# Mutating a nanobody against a ribosomal subunit interface protein

The target is a ribosomal subunit interface protein from Flavobacteriia.

Target sequence, possibly a single domain: MNIQIQAVNFNADKKLVKLIEDKIQSLTRYYDRIVGAEVYLKVQKTSEKNNKSVDLKISIPGKDPVVKKTSNTFEDALLQAISAMKNNLKRLKEKQRE

Starting nanobody, numbered sequentially along the chain: DVQLQESGGGLVQAGGSLRLSCAASGSVDDLLALGWWRQAPGKEREFVARIYTPDNPELADSVKGRFTISIDSAENTLALQMNRLKPEDTAVYYCFAFDDKEYWGQGTQVTVSS

Folding the sequences together gives this model.
């Protein structure tokens, strides 16, 4: 799986990058035909709290589901994005079998 | 819903060790985060340790170097190894998990005597 991670105007540390890669890889438990993923990490200047944004795009054959989550930390935003994407992928898998 | 059950608590002398375990009703591999919080009498519940993946543990500063958090996928358990215990570690220890929401165990008592 090809994973592209972009931190907008800052440097993401190695532990955060590893966590993102591991969590995206875990999504294959719920959809086995993931081609790639794109992640944008952004600090929004509208607030000093709840301003860490994770945009997650998962590429599958025929569709590119997207989720965006914001939280106080990137780790929390990531967990929320992965939870939402897991549900999206489960729903898409069910439609595929019908 | 995920059910969590702690075990391994007890009474130990200062300087000793305990190993806590947390059994989950579903696969631990399906949970996005697992962890331990503790609550001493008269105090707020406080973070002890969290693990996002086996390679990505996070520990509170007060327990770094003494505690280790791990997942055993074969046994389907979360563990907390507690070494060089101090009386200040005395608390009820709660297992925590996150997936679609937060899940909490019932707690296990750890008492460290001087």
């Amino acid at each position: 799986m090809n994973i592209q991670i972009q931190a907008v105007n800052f440097n993401a540390d190695k532990k955060l990058v590893k966590l993102i890669e591991d969590k995206i890889q875990s999504l294959t438990r719920y959809y086995d035909r993931i081609v790639g993923a794109e992640v944008y990490l952004k600090v929004q200047k509208t607030s000093e709290k709840n301003n860490k944004s994770v945009d997650l795009k998962i590429s599958i054959p025929g569709k590119d589901p997207v989720v965006k989550k914001t939280s106080n930390t990137f780790e929390d935003a990531l967990l929320q994005a992965i939870s939402a994407m897991k549900n999206n992928l489960k729903r898409l898998k069910e439609k595929q079998r019908e | 819903d995920v059910q969590l059950q702690e075990s391994g608590g007890g009474l130990v002398q200062a300087g000793g060790s305990l190993r806590l375990s947390c059994a989950a009703s579903g696969s631990v591999d399906d949970l996005l985060a697992l962890g331990w919080w503790r609550q001493a009498p008269g105090k707020e519940r406080e973070f002890v340790a969290r693990i996002y993946t086996p390679d990505n543990p996070e520990l509170a500063d007060s327990v770094k170097g003494r505690f280790t958090i791990s997942i055993d996928s074969a046994e389907n358990t979360l563990a907390l190894q507690m070494n060089r215990l101090k009386p200040e570690d005395t608390a009820v220890y709660y297992c925590f998990a996150f997936d679609d929401k937060e899940y909490w165990g019932q707690g296990t008592q750890v008492t460290v005597s001087s």

All structures and binding effects described here were inferred by computation, and none was measured.

## 1. Asp29→Tyr

With Asp29→Tyr in the binder's CDR1 loop, computed binding stayed about level, and the starting design remained the parent. The aspartate had only grazed the target's Arg29 and Tyr30, and the tyrosine grazed Arg29 alone. Exchanging a small acid for a large aromatic ring probably mattered little because neither engaged the target closely.

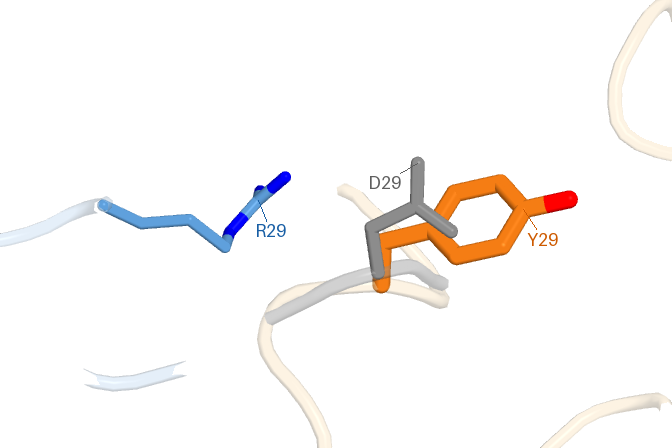
Asp29→Tyr beside target Arg29, with the old side chain in gray, the new one in orange and target residues in blue. The close-ups each come from a single predicted structure, whose polar contacts are dashed; the description keeps to bonds found in a majority of the models.

## 2. Asp100→Ser

The CDR3 mutant Asp100→Ser ranked worse than the parent and was dropped. Asp100 had made only glancing contact with target Ser83, and the mutant could not be placed on the target with confidence. So faint a contact does not explain the loss, although the aspartate may have helped shape its loop.

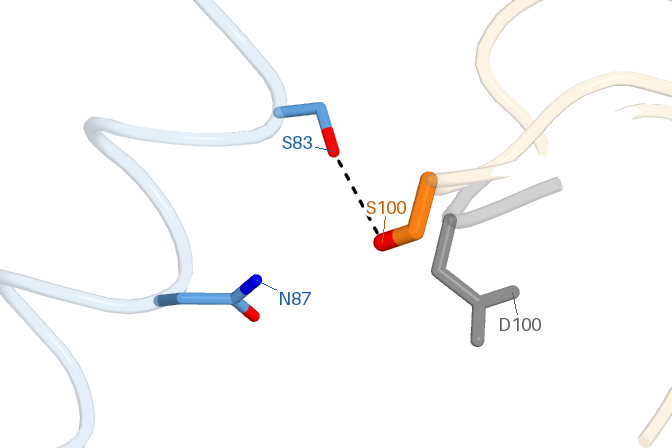
Asp100→Ser with target Ser83 and Asn87.

## 3. Pro57→Ile

Pro57→Ile, in CDR2, sent computed binding sharply up, and this mutant became the parent. The proline had no consistent contact with the target, whereas the backbone of Ile57 formed a hydrogen bond to target Lys15. Proline lacks a backbone NH and restricts the shape of a loop. The gain may therefore have come from freeing the backbone more than from the isoleucine side chain itself.

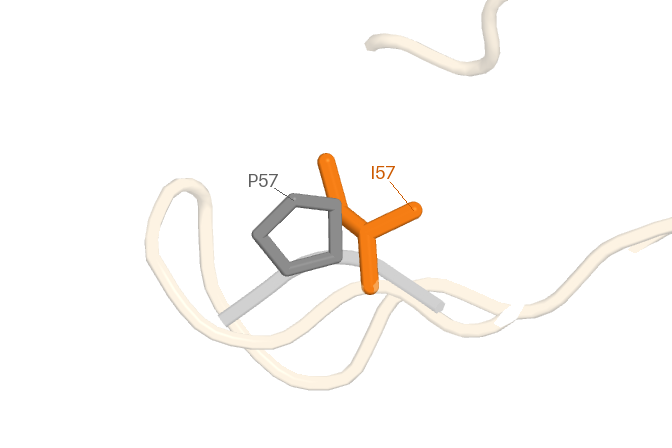
Pro57→Ile, with no target residue near enough to be drawn.

## 4. Asn56→Asp

Asn56→Asp, next door in CDR2, was predicted to bind far worse and was discarded. The asparagine had hydrogen-bonded to the backbone of target Lys15 and rested against Lys15 and Leu19. With aspartate, no reliable binding pose emerged. The two side chains are nearly the same size, but aspartate cannot donate a hydrogen bond, and its charge was probably costly to bury against a leucine.

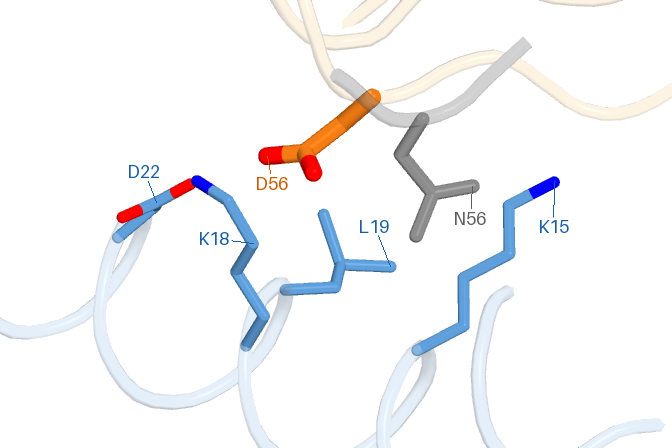
Asn56→Asp with target Lys15, Lys18, Leu19 and Asp22.

## 5. Phe98→Leu

The CDR3 mutation Phe98→Leu was expected to give a much weaker binder, so the parent stood. Phe98 had packed against target Leu79, while the mutant's position on the target was uncertain. Leucine is also hydrophobic, which suggests that this spot needed the reach or broad, flat face of the ring.

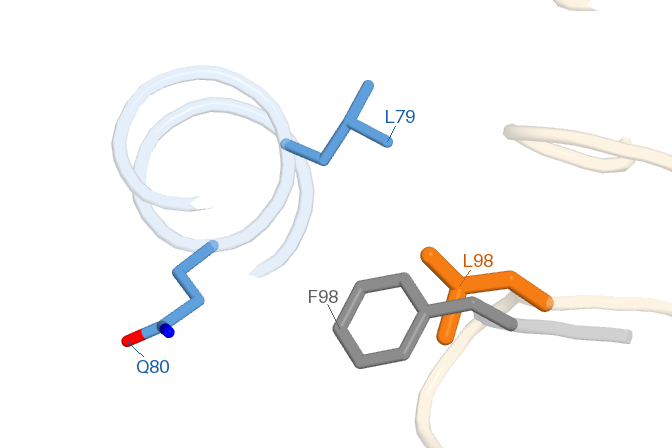
Phe98→Leu with target Leu79 and Gln80.

## 6. Asp99→Tyr

Asp99→Tyr, also in CDR3, ranked far worse and was rejected. Asp99 had formed a salt bridge with target Lys86 and a backbone hydrogen bond to Ser83, but the tyrosine merely brushed both residues. In the binder's CDR1, Asp29 gained a backbone hydrogen bond to target Arg29, while Asp30 lost its hydrogen bond to target Tyr30. Removing the negative partner of Lys86 was a likely cause of the drop, compounded by the lost hydrogen bonds.

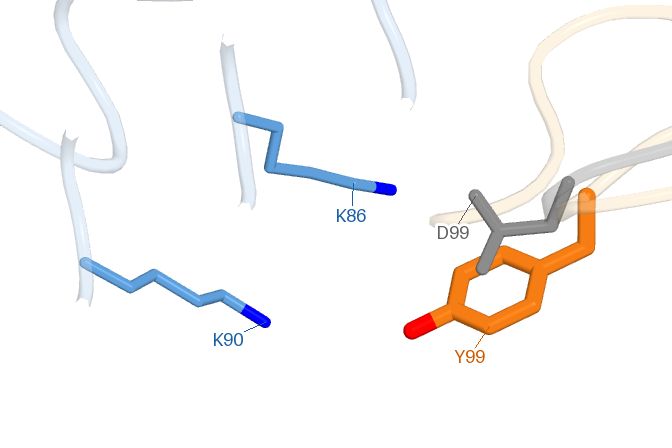
Asp99→Tyr with target Lys86 and Lys90.

## 7. Asn56→Tyr

Asn56→Tyr was predicted to bind far better and became the new parent, with Ile57 retained. The tyrosine gave up the asparagine's hydrogen bond to the backbone of target Lys15 but still lay against Lys15 and Leu19. It also reached target Glu75, packing against it and forming a hydrogen bond. Tyrosine seemed well suited to this mixed surface, offering a ring for the leucine and the lysine's hydrocarbon stem, and a hydroxyl for the carboxylate.

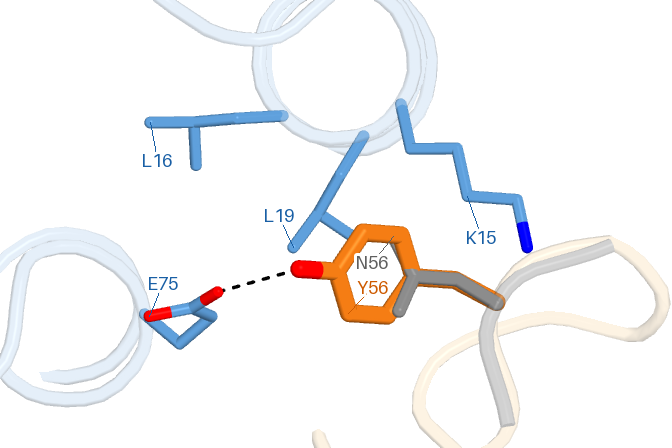
Asn56→Tyr with target Lys15, Leu16, Leu19 and Glu75.

## 8. Tyr52→Gly

Under Tyr52→Gly in CDR2, computed binding went down steeply, and the parent was kept. Tyr52 had covered target Leu19, Glu75 and Leu79, with its backbone hydrogen-bonded to Lys23. The glycine mutant yielded no trustworthy pose. Deleting the side chain presumably left a gap over the two leucines and may also have made the loop too flexible.

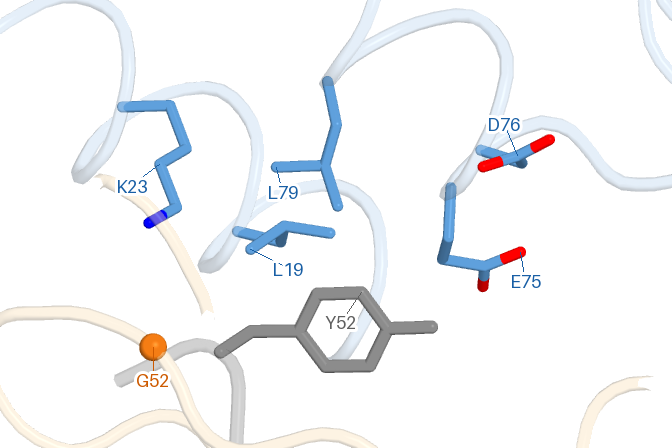
Tyr52→Gly with target Leu19, Lys23, Glu75, Asp76 and Leu79.

## 9. Asp99→Tyr with Tyr56 in place

Applied to the parent that now carried Tyr56, Asp99→Tyr ranked worse and was set aside. This time the backbone hydrogen bond to target Ser83 survived, which may be why the penalty was smaller. The salt bridge to target Lys86 disappeared in both backgrounds, pointing to the negative charge as the useful feature of this side chain.

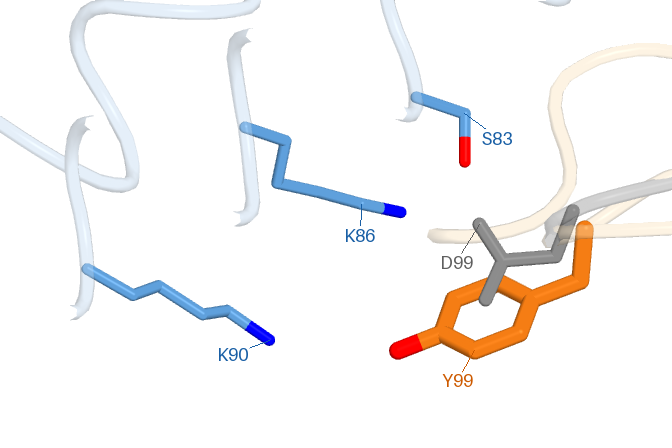
Asp99→Tyr with target Ser83, Lys86 and Lys90.

## 10. Tyr56→His

The Tyr56→His mutant was expected to be a far weaker binder and was not carried forward. Histidine lost the tyrosine's contacts with target Glu75 and its packing against Lys15. Instead it leaned on target Lys18 and Leu19 and hydrogen-bonded to Asp22 and the backbones of Lys15 and Leu19. These extra hydrogen bonds apparently could not replace a larger ring spanning Lys15, Leu19 and Glu75. Polar groups must shed water to pair up, so adding such bonds need not help.

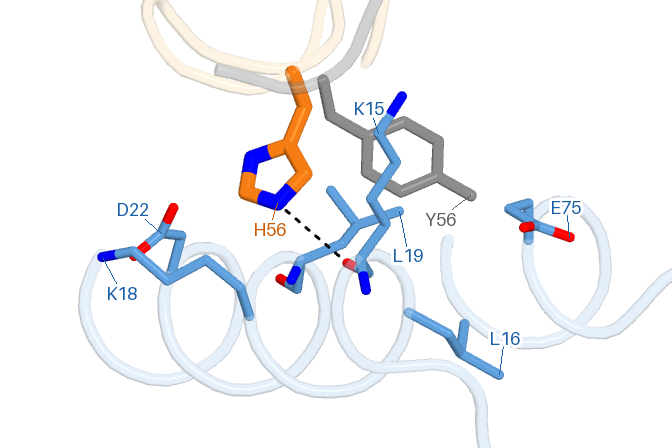
Tyr56→His with target Lys15, Leu16, Lys18, Leu19, Asp22 and Glu75.

## 11. Glu58→Lys

Glu58→Lys in CDR2 ranked about even with the parent, which stayed in place. The glutamate had sat close to the like-charged target Glu75, and the lysine turned that pairing into a salt bridge. The contacts alone would have suggested a gain. Possibly water screened these charges enough that neither the repulsion nor the attraction counted for much.

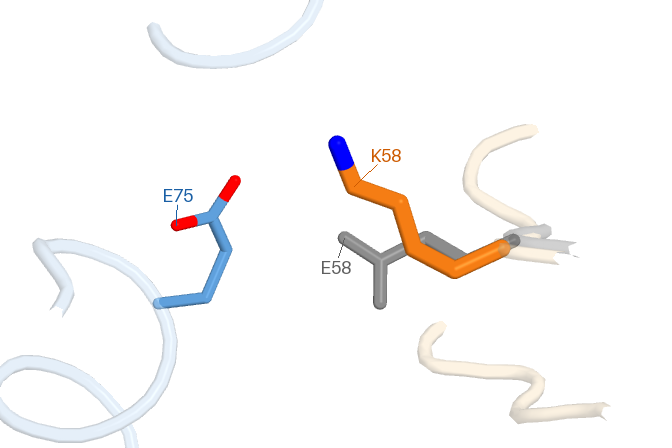
Glu58→Lys with target Glu75.

## 12. Tyr56→Phe

With Tyr56→Phe, computed binding went down, and Tyr56 was retained. Phenylalanine preserved the packing against target Lys15, Leu19 and Glu75 but lacked the hydroxyl for the hydrogen bond to Glu75. The binder's Glu58 also no longer sat close to Glu75, yet that relief did not make up the difference. The loss was milder than with histidine, suggesting that the ring's packing did much of the work and the hydroxyl added to it.

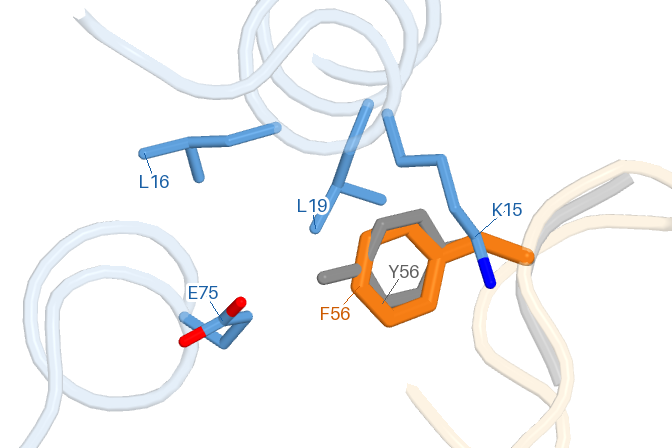
Tyr56→Phe with target Lys15, Leu16, Leu19 and Glu75.

## 13. Leu32→Asn

Leu32→Asn in CDR1 was predicted to bind worse, leaving the parent unchanged. Both residues made a backbone hydrogen bond to target Lys23, but only leucine nestled against target Leu79, Ile82 and Ser83. Asparagine is similar in size, so its polar amide was probably a poor match for this largely hydrophobic patch.

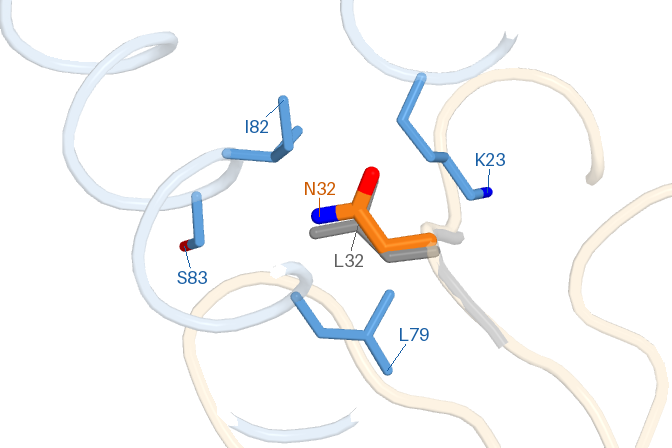
Leu32→Asn with target Lys23, Leu79, Ile82 and Ser83.

## 14. Tyr56→Lys

Tyr56→Lys ranked far worse and was discarded. The lysine lay against target Glu75 and formed a salt bridge with it, but abandoned the tyrosine's packing on Lys15 and Leu19. Satisfying Glu75 alone appeared insufficient. Of the residues tried at binder position 56, only tyrosine both covered the nonpolar surface and hydrogen-bonded to that glutamate.

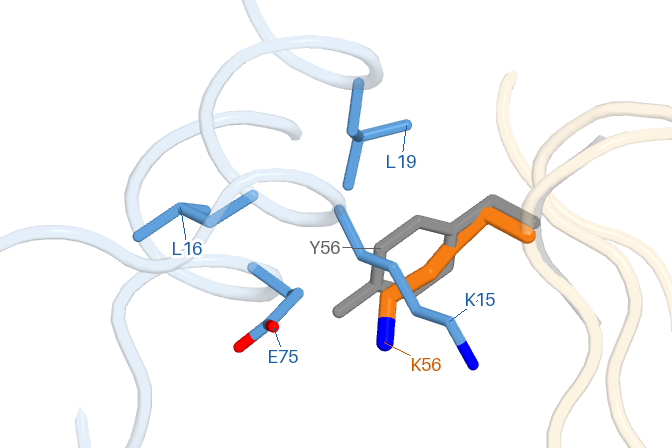
Tyr56→Lys with target Lys15, Leu16, Leu19 and Glu75.

## 15. Thr53→Ile

The CDR2 mutation Thr53→Ile brought computed binding down by a wide margin and was not kept. Thr53 had lightly touched target Leu19, Asp22 and Lys23. Ile53 made a backbone hydrogen bond to Lys23, while the binder's Tyr52 lost its own, and binder Asp30 lost its bond to target Tyr30. New packing appeared between binder Ala33 and target Leu79, and between binder Phe98 and target Ser83. Such scattered changes suggest that the bulkier residue shifted the binder's seating, at a cost the new contacts did not repay.

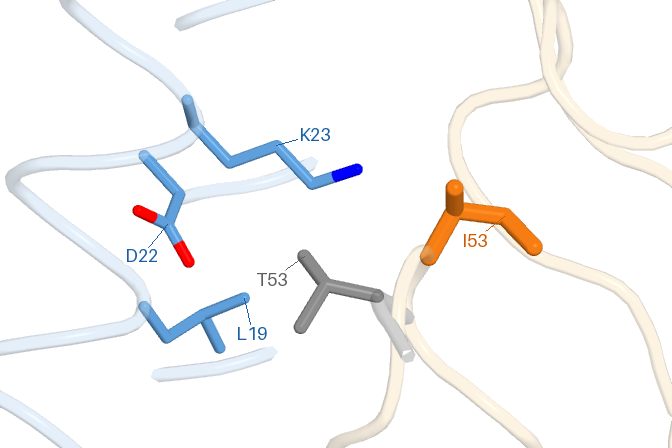
Thr53→Ile with target Leu19, Asp22 and Lys23.

## 16. Tyr52→Leu

Tyr52→Leu was expected to be a stronger binder and replaced the parent. Leucine maintained the packing against target Leu19, Glu75 and Leu79 and the backbone hydrogen bond to Lys23. Elsewhere, binder Arg50 gained a salt bridge with target Asp76 and binder Phe98 came to rest on Ser83, although binder Leu32 lost its packing on Leu79. Together with the glycine mutant, this suggested that position 52 needed hydrophobic bulk, and that a more compact side chain let its neighbors settle more favorably.

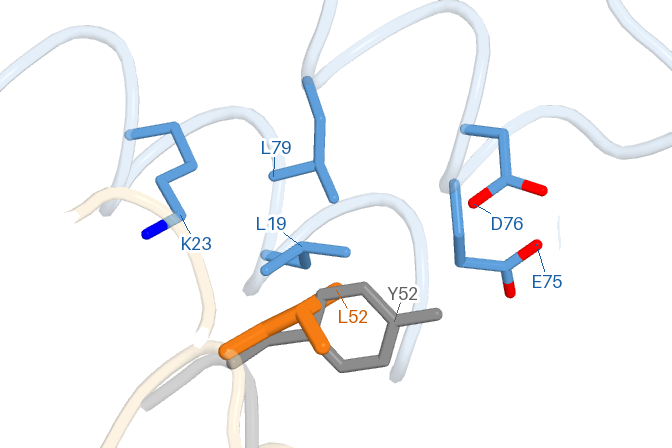
Tyr52→Leu with target Leu19, Lys23, Glu75, Asp76 and Leu79.

## The resulting design

The best design overall carried Tyr52→Leu/Asn56→Tyr/Pro57→Ile, all in CDR2. It ranked far better than the starting nanobody, and its interface was predicted with confidence.

Final sequence: DVQLQESGGGLVQAGGSLRLSCAASGSVDDLLALGWWRQAPGKEREFVARILTPDYIELADSVKGRFTISIDSAENTLALQMNRLKPEDTAVYYCFAFDDKEYWGQGTQVTVSS

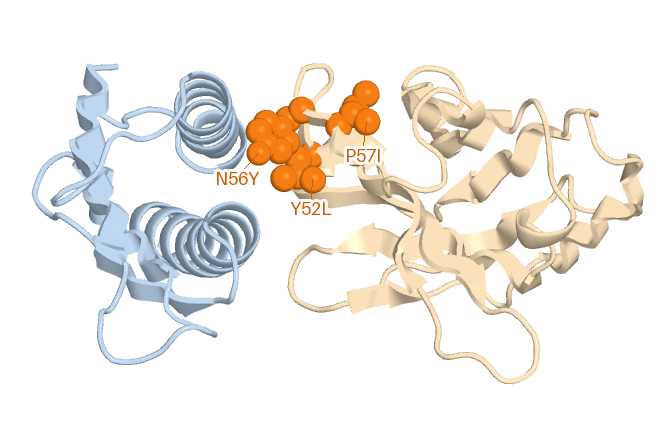
The final complex, with the target in pale blue, the binder in pale orange and the side chains that differ from the start as orange spheres.

## What this target wants from a binder

The predictions favored nonpolar cover for the helical surface around target Leu19, Leu79 and Ile82. On the binder, that meant leucine at 52 across Leu19 and Leu79, leucine at 32 against Ile82 and Ser83, and phenylalanine at 98 over Leu79, Gln80 and Ser83. Position 56 did best with tyrosine, packed against target Lys15 and Leu19 and hydrogen-bonded to Glu75. At 57, isoleucine was preferred to proline, probably for its freer backbone.

Polar contacts surrounded this core. Binder Asp99 paired with target Lys86, and the backbones of binder residues 32 and 52 held target Lys23. Binder Asp30 engaged target Arg29, Tyr30 and Lys86, binder Arg50 paired with Asp76, and binder Asp55 paired with Lys18 despite lying near Asp22. Those three binder residues were never mutated, so their individual worth remained untested.

The predictions argued against glycine at binder position 52, a polar residue at 32, a smaller one at 98, added bulk at 53, and removing the aspartates at 99 or 100. At 56, charged residues and histidine fared especially poorly, while positions 29 and 58 tolerated the substitutions tried. A new salt bridge or hydrogen bond was not enough by itself, and the favored designs made such bonds while keeping the hydrophobic surface covered.